User: The target is cytochrome b-c1 complex subunit 7: MALLRLGNRLWLNFCKSYQASVVSSLNQYGLKYDDIKVEDEDYQKALSRMSPEELQLRARRFKRAFDIDVKRKYLPEDLQKLQQPLEPYATKLIDDAKERRIEREILNTYN

The starting antibody Fv is: VH: EVQLQQSGTVLARPGASVKMSCEASGYTYTLYQMHWVKQRPGQGLEWIGAIFPEFGLISYIQKFKGKAKLTAVTSTTSVYMELSSLTNEDSAVYYCTLHPESDAMQYWGQGTLVTVSA VL: EIVLTQSPVTLSVTPGDSVSLSCRASRDVESFLHWFQQTSHESPRLLIKYASESASGIPSRFSGSGSGTDFTLSINSVETEDFGMYFCQQTDYEEYTFGGGTKLEIK

Modelled complex:
Amino acid sequence: MALLRLGNRLWLNFCKSYQASVVSSLNQYGLKYDDIKVEDEDYQKALSRMSPEELQLRARRFKRAFDIDVKRKYLPEDLQKLQQPLEPYATKLIDDAKERRIEREILNTYN
Amino acid sequence: EVQLQQSGTVLARPGASVKMSCEASGYTYTLYQMHWVKQRPGQGLEWIGAIFPEFGLISYIQKFKGKAKLTAVTSTTSVYMELSSLTNEDSAVYYCTLHPESDAMQYWGQGTLVTVSA
Amino acid sequence: EIVLTQSPVTLSVTPGDSVSLSCRASRDVESFLHWFQQTSHESPRLLIKYASESASGIPSRFSGSGSGTDFTLSINSVETEDFGMYFCQQTDYEEYTFGGGTKLEIK
């Protein structure tokens, strides 16, 4: 994992190349970016607020990724093209959980 | 030389929990899966589940959901399995086995014997 | 669930004999079938992966063949260290099942 700095042309080119590499890997395994984020406190809260249907789809993506690796075959190219790996499903819930946690922390300092 | 070292024998009472470890030495790649396999005395092998640490992914066979919990330390090749609500049915040898990227269950730990007795 | 049926359950042979062990899958598993050896008091050892590929460090007397539902592990000229249990495993479906095993024992 690399830290990326906006506002530097060299870093912007690195960011684009890194993002393309991450997208390629996600497509090969049929994963979404939200699948591989670090599961911190805010992420765990987001998972607790996801629908059973979304959680089941996430679990099936994980199982498929294991199977792809075991079978020594990436997703077929036509299926890779159909992937939308950067389409968020947890990001809003994570951000909401983070805002609530930060708000609690601020209010506690006034106590 | 890749070696998988598992934690030692566990003697437990019914209803307790046990957490066992598996550490790979000599394996320096980040893409691998760690699988867990149960073998009761005189019985065959039963797949429990796996963890794919690089992606943070975990999968279990349905029978072990809620019974087993897999975790990994992201900066190492150390993986843990916790078994909860132990019964006599959980008395077995538990193997960890490392599945290199795009390969098969090549490396096996020595096994952890769990004995559950009243 | 995919069931792997191994036969025979027990095979008694004399060192030097050549033998074949069978594994039959309840569904087509393509080539995602692996063979393991387990001698007494040891962990399993990968012999053959993907139906026919020899694992690292495995003697050439071990070979695998088959695809789909019928798989065979062959041992040419059994040696004394070969006696023990042999298991097949499929990794085509999410429940990676093992066969019940074949015991190779000295006659």
């Amino acid at each position: 994992m690399a830290l990326l700095r906006l506002g530097n042309r060299l870093w912007l080119n690195f960011c684009k190349s890194y993002q393309a590499s991450v997208v390629s890997s996600l497509n090969q395994y049929g994963l979404k970016y939200d699948d591989i984020k670090v599961e911190d406190e805010d992420y765990q809260k987001a998972l607790s607020r996801m629908s059973p249907e979304e959680l089941q789809l996430r679990a099936r993506r994980f199982k498929r990724a294991f199977d792809i690796d075991v079978k020594r075959k990436y997703l077929p190219e036509d299926l890779q093209k159909l992937q939308q790996p950067l389409e968020p499903y947890a990001t809003k819930l994570i951000d909401d959980a983070k805002e609530r946690r930060i708000e609690r922390e601020i209010l506690n300092t006034y106590n | 030389e890749v070696q998988l070292q598992q934690s030692g024998t566990v003697l437990a009472r019914p209803g307790a929990s046990v957490k066992m470890s598996c550490e790979a030495s000599g394996y320096t790649y980040t893409l691998y899966q760690m699988h867990w396999v149960k073998q009761r005395p005189g019985q065959g092998l039963e797949w429990i589940g796996a963890i794919f640490p690089e992606f943070g992914l975990i999968s279990y066979i349905q029978k072990f959901k809620g019974k087993a919990k897999l975790t990994a330390v992201t900066s190492t090749t150390s993986v843990y399995m916790e078994l909860s609500s132990l019964t006599n049915e959980d008395s077995a040898v538990y193997y960890c086995t490392l599945h290199p990227e795009s390969d098969a269950m090549q490396y096996w730990g020595q096994g952890t014997l769990v004995t559950v007795s009243a | 669930e995919i069931v792997l049926t191994q036969s025979p359950v027990t095979l008694s042979v004399t060192p030097g004999d050549s033998v074949s062990l069978s594994c039959r899958a309840s569904r087509d598993v393509e080539s995602f079938l692996h063979w393991f050896q387990q001698t007494s008091h040891e962990s399993p050892r990968l012999l053959i992966k993907y139906a026919s590929e020899s694992a690292s460090g495995i003697p050439s007397r071990f070979s695998g063949s088959g695809s789909g539902t019928d798989f065979t592990l062959s041992i040419n000229s059994v040696e004394t260290e070969d006696f023990g249990m042999y298991f097949c495993q499929q990794t085509d479906y999410e429940e990676y099942t093992f066969g019940g095993g074949t015991k190779l024992e000295i006659k």

Where is the site?

Expert: It centres on the target helix bearing Phe62, Lys63, Phe66, Asp67, Asp69, Val70 and Lys71, together with the following loop, Arg72 to Tyr74, and a patch formed by Tyr29, Leu31 and Ile36. All structures and binding outcomes here are a model's predictions, with no assay behind them.

Numbering is sequential along each chain. Binder residues are marked VH or VL, and the rest are the target's. The parent is the best design so far.

User: What happens with VH phenylalanine 52 to alanine plus VH serine 59 to asparagine?

Expert: The phenylalanine rests against Tyr29, Phe66 and Asp69, and the serine against Phe66. This variant ranks lower than the parent and has no reliable pose. Losing the ring probably costs packing, but the two mutations cannot be judged separately.

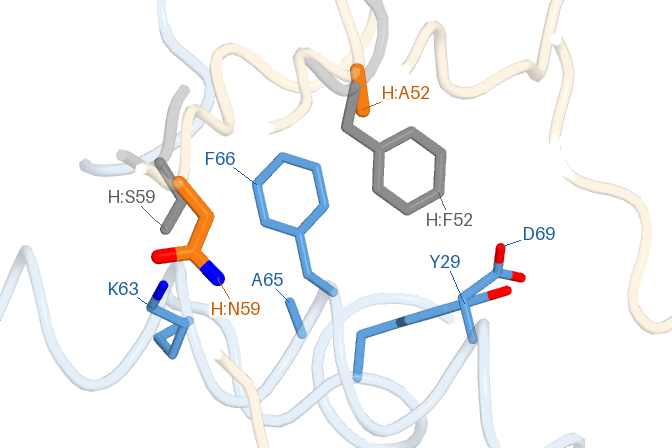
VH phenylalanine 52 to alanine and serine 59 to asparagine near Phe66, with old side chains gray, new ones orange and target residues blue. Each close-up shows one of several predicted models, with close polar atoms joined by dashes; the discussion ignores those that don't recur across predictions.

User: And VH serine 102 to tyrosine?

Expert: This CDR-H3 serine touches Arg72, and its backbone hydrogen-bonds to Asp69. Predicted affinity decreases. The model cannot place the variant with confidence; a broad, rigid ring may fit poorly beside the target loop.

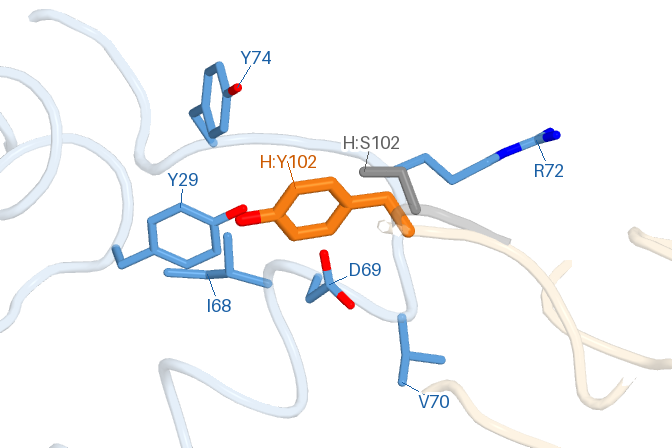
VH serine 102 to tyrosine, near Asp69, Arg72 and Tyr74.

User: What about VH phenylalanine 55 to valine?

Expert: The ring covers the target's Tyr29, Leu31 and Ile36. The variant underperforms in silico, and its contacts are uncertain. Valine is hydrophobic too, but probably too short to span that patch.

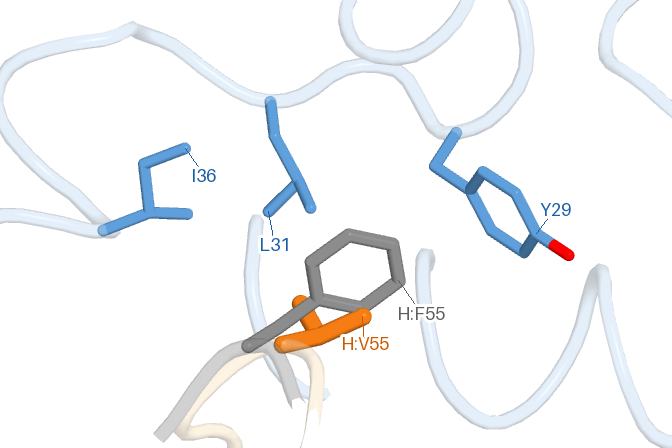
VH phenylalanine 55 to valine, beside target Tyr29, Leu31 and Ile36.

User: How does VH leucine 31 to phenylalanine fare?

Expert: This CDR-H1 leucine makes no consistent contact with the target. Predicted affinity increases, and the variant becomes the parent. The new ring reaches Tyr29, so aromatic packing from a previously idle position likely explains the gain.

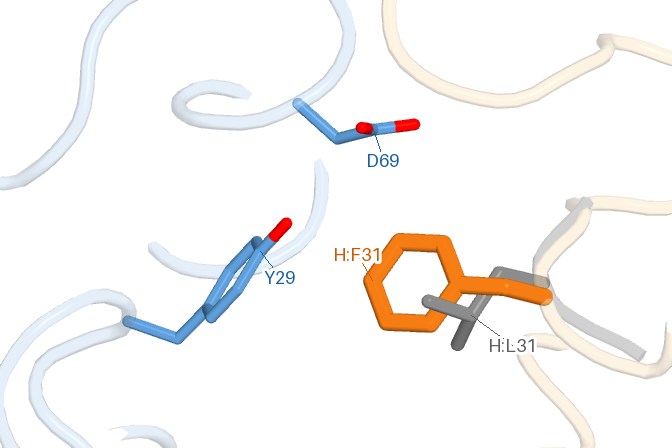
VH leucine 31 to phenylalanine, with Tyr29 and Asp69.

User: And VH isoleucine 58 to leucine?

Expert: The isoleucine only grazes Phe62 and Phe66. The ranking is essentially unchanged, so the parent stays. Leucine brushes the same pair, which suggests that branching matters little at this marginal contact.

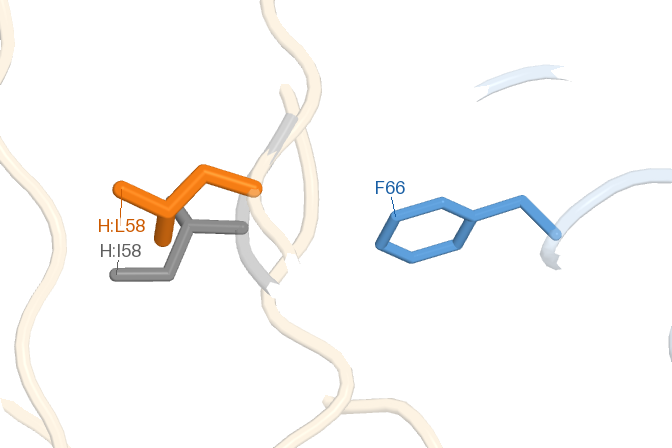
VH isoleucine 58 to leucine, near Phe66.

User: What about VH glutamate 101 to leucine with VL glutamate 94 to proline?

Expert: VH Glu101 just brushes Asp69, while VL Glu94 lies against Lys63. Predicted affinity is far lower, and no dependable pose emerges. Proline might distort CDR-L3, or leucine might be left exposed to water; either mutation could be responsible.

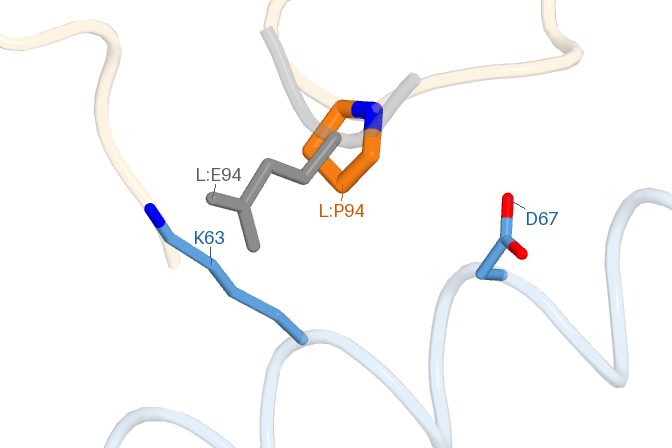
VL glutamate 94 to proline, with Lys63 and Asp67.

User: What does VL threonine 91 to aspartate do?

Expert: The threonine sits against Val70. This variant ranks far lower, with its placement unresolved. Burying a carboxylate beside a nonpolar side chain would strip away its water without supplying a partner, a plausible cause.

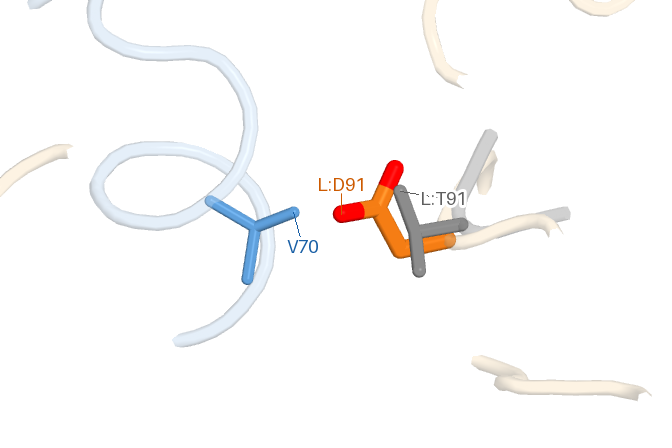
VL threonine 91 to aspartate, beside Val70.

User: And VL phenylalanine 32 to tryptophan?

Expert: This CDR-L1 ring lies against Lys71. The variant underperforms heavily in silico. There is no trustworthy structure to inspect, but the larger indole may crowd the end of the target helix.

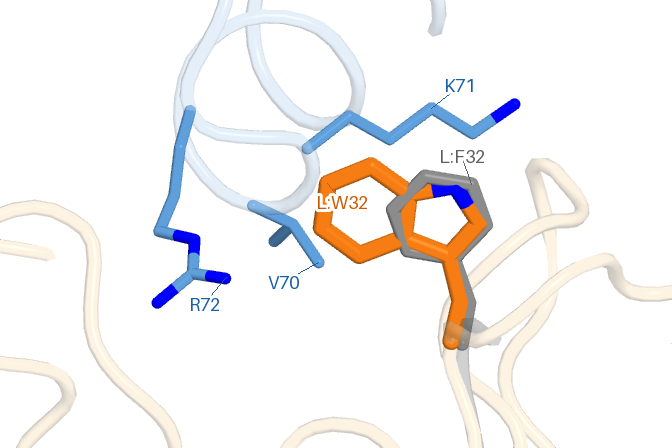
VL phenylalanine 32 to tryptophan, with Val70, Lys71 and Arg72.

User: What of VL phenylalanine 32 to leucine, together with VL tyrosine 96 to glutamine?

Expert: The phenylalanine contacts Lys71, and the tyrosine touches Val70 and hydrogen-bonds to Asp67. Predicted affinity decreases sharply, and the pose is uncertain. Removing both rings probably takes away much of VL's support for the helix, though each mutation's share is unknown.

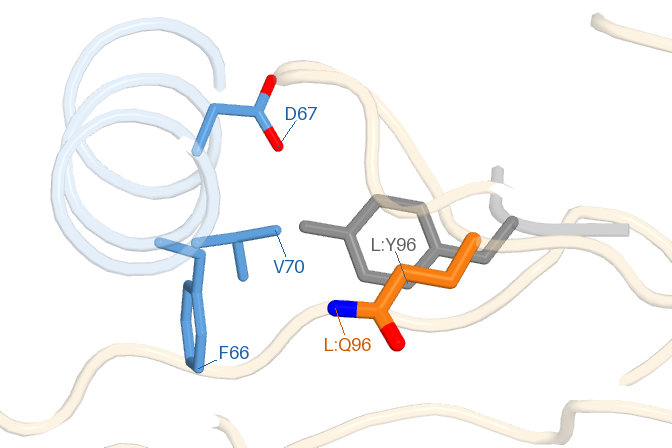
VL tyrosine 96 to glutamine, near Phe66, Asp67 and Val70.

User: How about VH phenylalanine 52 to valine?

Expert: In the current parent, this ring meets Phe66 and Asp69. The variant ranks lower. Valine keeps only Phe66, and the binder shifts: VH Phe31 and VH Phe55 leave Tyr29, and VH Gln33 loses its hydrogen bond to the Phe66 backbone. VH Ser102 gains a backbone hydrogen bond to Arg72, but like charges approach, VH Lys65 near Lys63 and VH Glu101 near Asp69. The ring seems to hold the surrounding contacts in register.

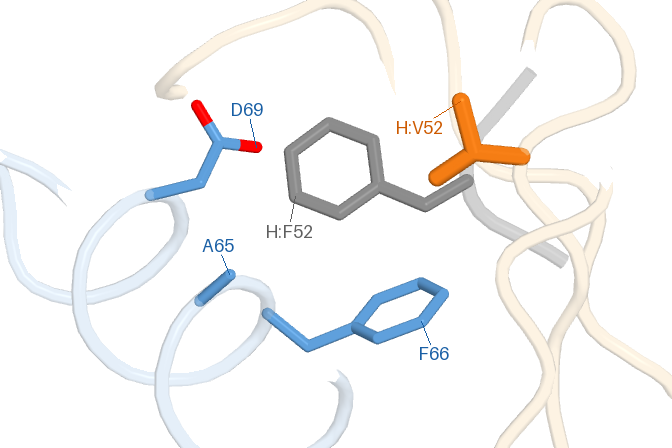
VH phenylalanine 52 to valine, with Ala65, Phe66 and Asp69.

User: And VH leucine 57 to phenylalanine?

Expert: The leucine nestles among the target's Leu31, Phe62 and Phe66. Predicted affinity is much lower. No convincing pose results, perhaps because this hydrophobic niche cannot accommodate a wide, flat ring.

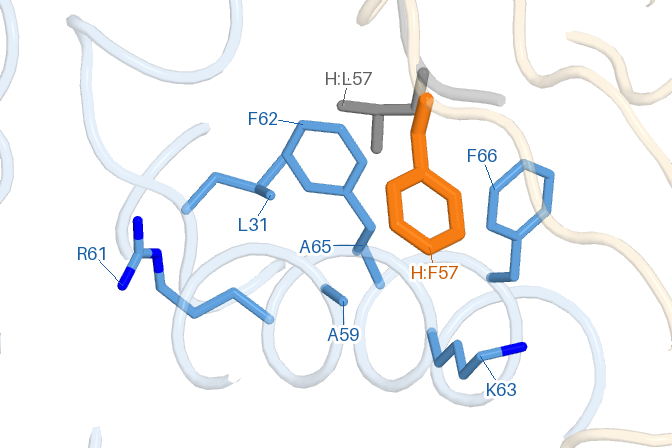
VH leucine 57 to phenylalanine, among target Leu31, Phe62 and Phe66.

User: What happens with VH serine 102 to lysine?

Expert: The serine now hydrogen-bonds to Asp69 through both backbone and side chain, and touches Arg72. The variant greatly outperforms the parent in silico and replaces it. Lysine keeps the backbone bond, forms a salt bridge with Asp69, hydrogen-bonds to Tyr29 and the Lys73 backbone, and lies along Arg72 and Tyr74. Its flexible chain likely fits where tyrosine's ring does not, delivering a positive charge to several oxygen atoms.

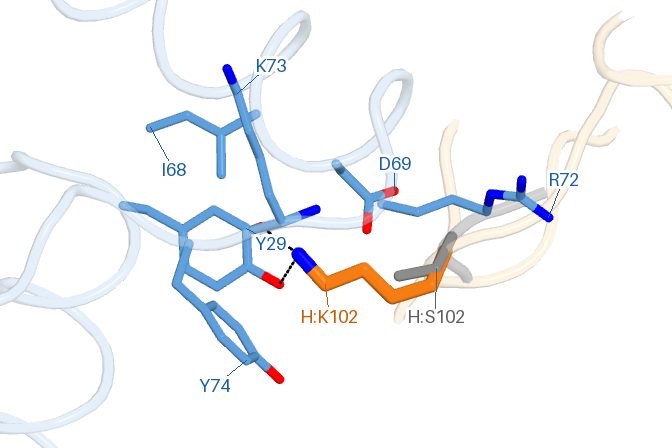
VH serine 102 to lysine, with Tyr29, Asp69, Arg72, Lys73 and Tyr74.

User: What about VH leucine 57 to isoleucine plus VL threonine 91 to isoleucine?

Expert: The leucine contacts the target's Leu31, Phe62 and Phe66, and the threonine contacts Val70. This variant ranks higher, so both mutations carry forward. Each isoleucine keeps its predecessor's partners. A snugger fit at VH 57 or a more hydrophobic surface against Val70 could explain the gain, but neither is tested alone.

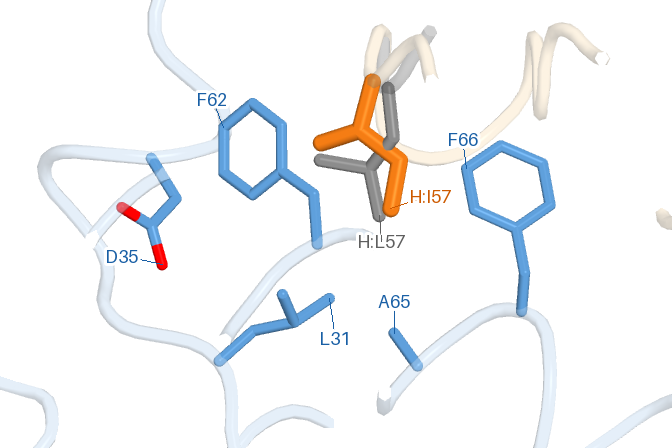
VH leucine 57 to isoleucine, among target Leu31, Phe62 and Phe66.

User: And VL tyrosine 96 to leucine?

Expert: Here the tyrosine hydrogen-bonds to Lys63 and Asp67 and presses against Asp67 and Val70. Predicted affinity decreases. Leucine makes no lasting contact, and the backbone hydrogen bonds from VL Asp92 to Lys71 and VL Glu94 to Lys63 disappear. VL Tyr93 picks up Asp67, while VH Lys65 nears the like-charged Lys63. The tyrosine's reach and hydroxyl apparently help anchor CDR-L3.

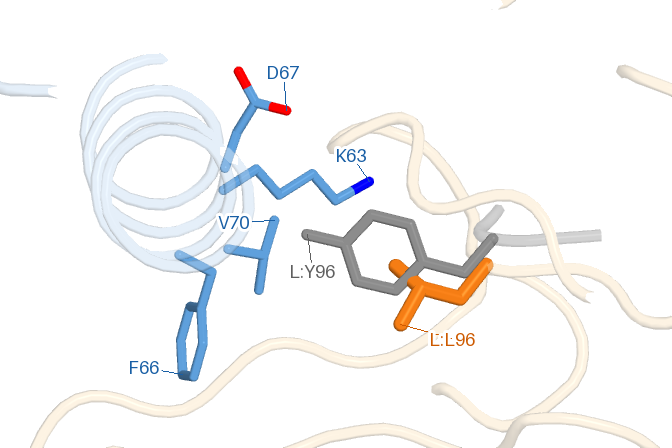
VL tyrosine 96 to leucine, near Lys63, Asp67 and Val70.

User: How does VH glutamate 101 to lysine fare?

Expert: The glutamate sits close to Asp69, another negative charge. Predicted affinity is about the same, and the parent is kept. Lysine only skims Tyr29 and Asp69. Removing the repulsion brings no clear benefit, possibly because water screens this position.

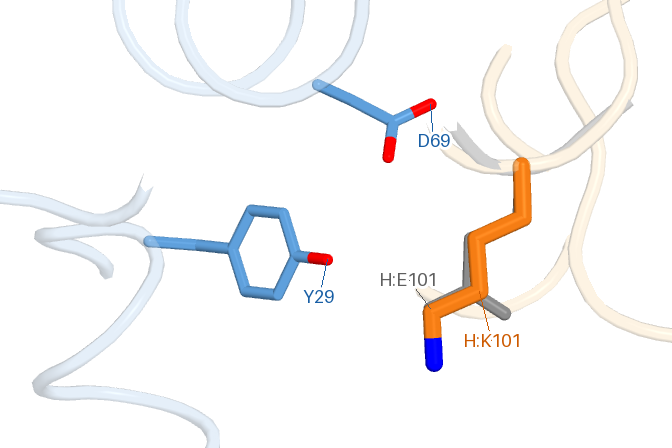
VH glutamate 101 to lysine, with Tyr29 and Asp69.

User: What about VH glutamine 33 to glutamate?

Expert: The glutamine rests on Phe66 and hydrogen-bonds to its backbone and to Asp69. The variant ranks far lower. It adopts a different pose, where glutamate still touches Phe66 but forms a salt bridge with Lys63 and lies near the negative Asp67. Glutamate cannot donate hydrogen bonds as the amide does, and Asp69 would repel it, which probably disfavors the original arrangement.

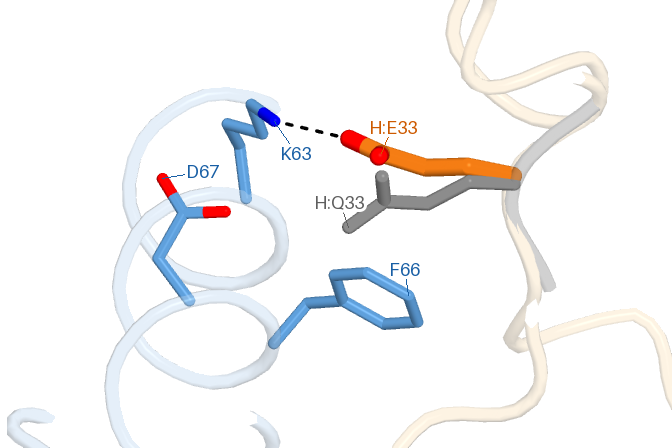
VH glutamine 33 to glutamate, with Lys63, Phe66 and Asp67.

User: And VH serine 59 to histidine with VH proline 100 to asparagine?

Expert: The serine touches Phe66, and the proline scarcely reaches Asp69. In silico, the variant underperforms by a wide margin. Histidine contacts Lys63 and Phe66, while asparagine finds no stable partner. VH Glu101 moves from Asp69 to Arg72, and VH Lys102 loses its hydrogen bond to Tyr29 and its backbone bond to Asp69. Proline may brace CDR-H3, although histidine could also contribute to the loss.

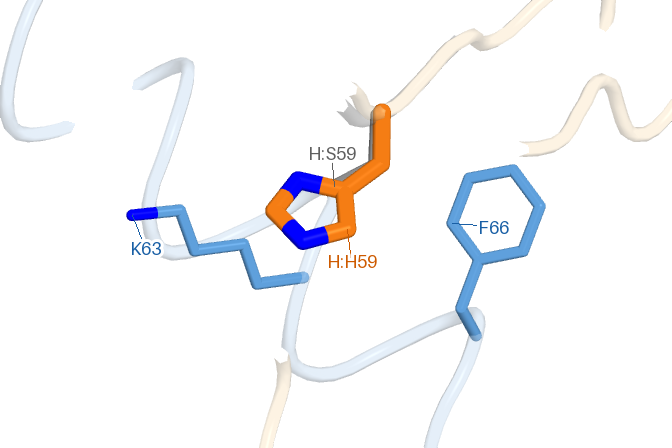
VH serine 59 to histidine, beside Lys63 and Phe66.

User: Which design ranks highest overall?

Expert: The one combining VH Phe31, VH Ile57, VH Lys102 and VL Ile91, whose predicted affinity is far higher than the starting design's and whose interface is modelled with confidence: VH: EVQLQQSGTVLARPGASVKMSCEASGYTYTFYQMHWVKQRPGQGLEWIGAIFPEFGIISYIQKFKGKAKLTAVTSTTSVYMELSSLTNEDSAVYYCTLHPEKDAMQYWGQGTLVTVSA VL: EIVLTQSPVTLSVTPGDSVSLSCRASRDVESFLHWFQQTSHESPRLLIKYASESASGIPSRFSGSGSGTDFTLSINSVETEDFGMYFCQQIDYEEYTFGGGTKLEIK

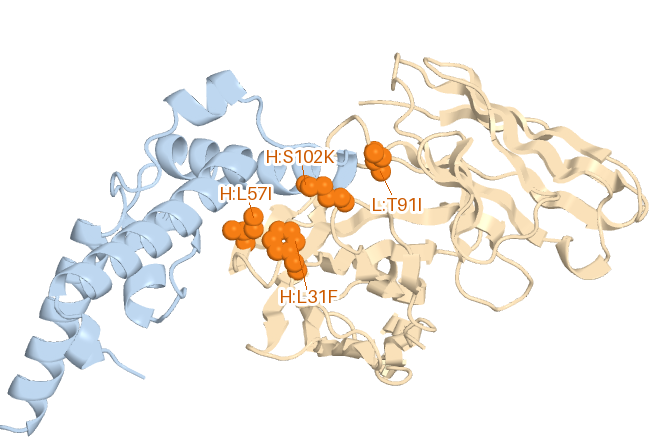
The whole final complex, with the target pale blue, the binder pale orange and the mutated side chains as orange spheres.

User: What does this target want from a binder?

Expert: The predictions favor closely fitted hydrophobic cover: phenylalanines at VH 31 and VH 55 around Tyr29, another at VH 52 on Phe66, and one at VL 32 against Lys71. Isoleucines at VH 57 and VL 91, facing the Phe62 niche and Val70, are favored as a pair.

They also favor hydrogen-bond donors facing the helix's aspartates: a neutral amide at VH 33 and a long, positive side chain at VH 102 for Asp69, and tyrosine at VL 96 for Asp67. VH 58 and VH 101 tolerate the substitutions tried.

The predictions argue against acids at VH 33 or VL 91, smaller side chains at VH 52, VH 55 or VL 96, and added aromatic bulk at VH 57, VH 102 or VL 32. Adding or removing proline in the CDR3 loops also looks risky, though that evidence comes only from paired mutations.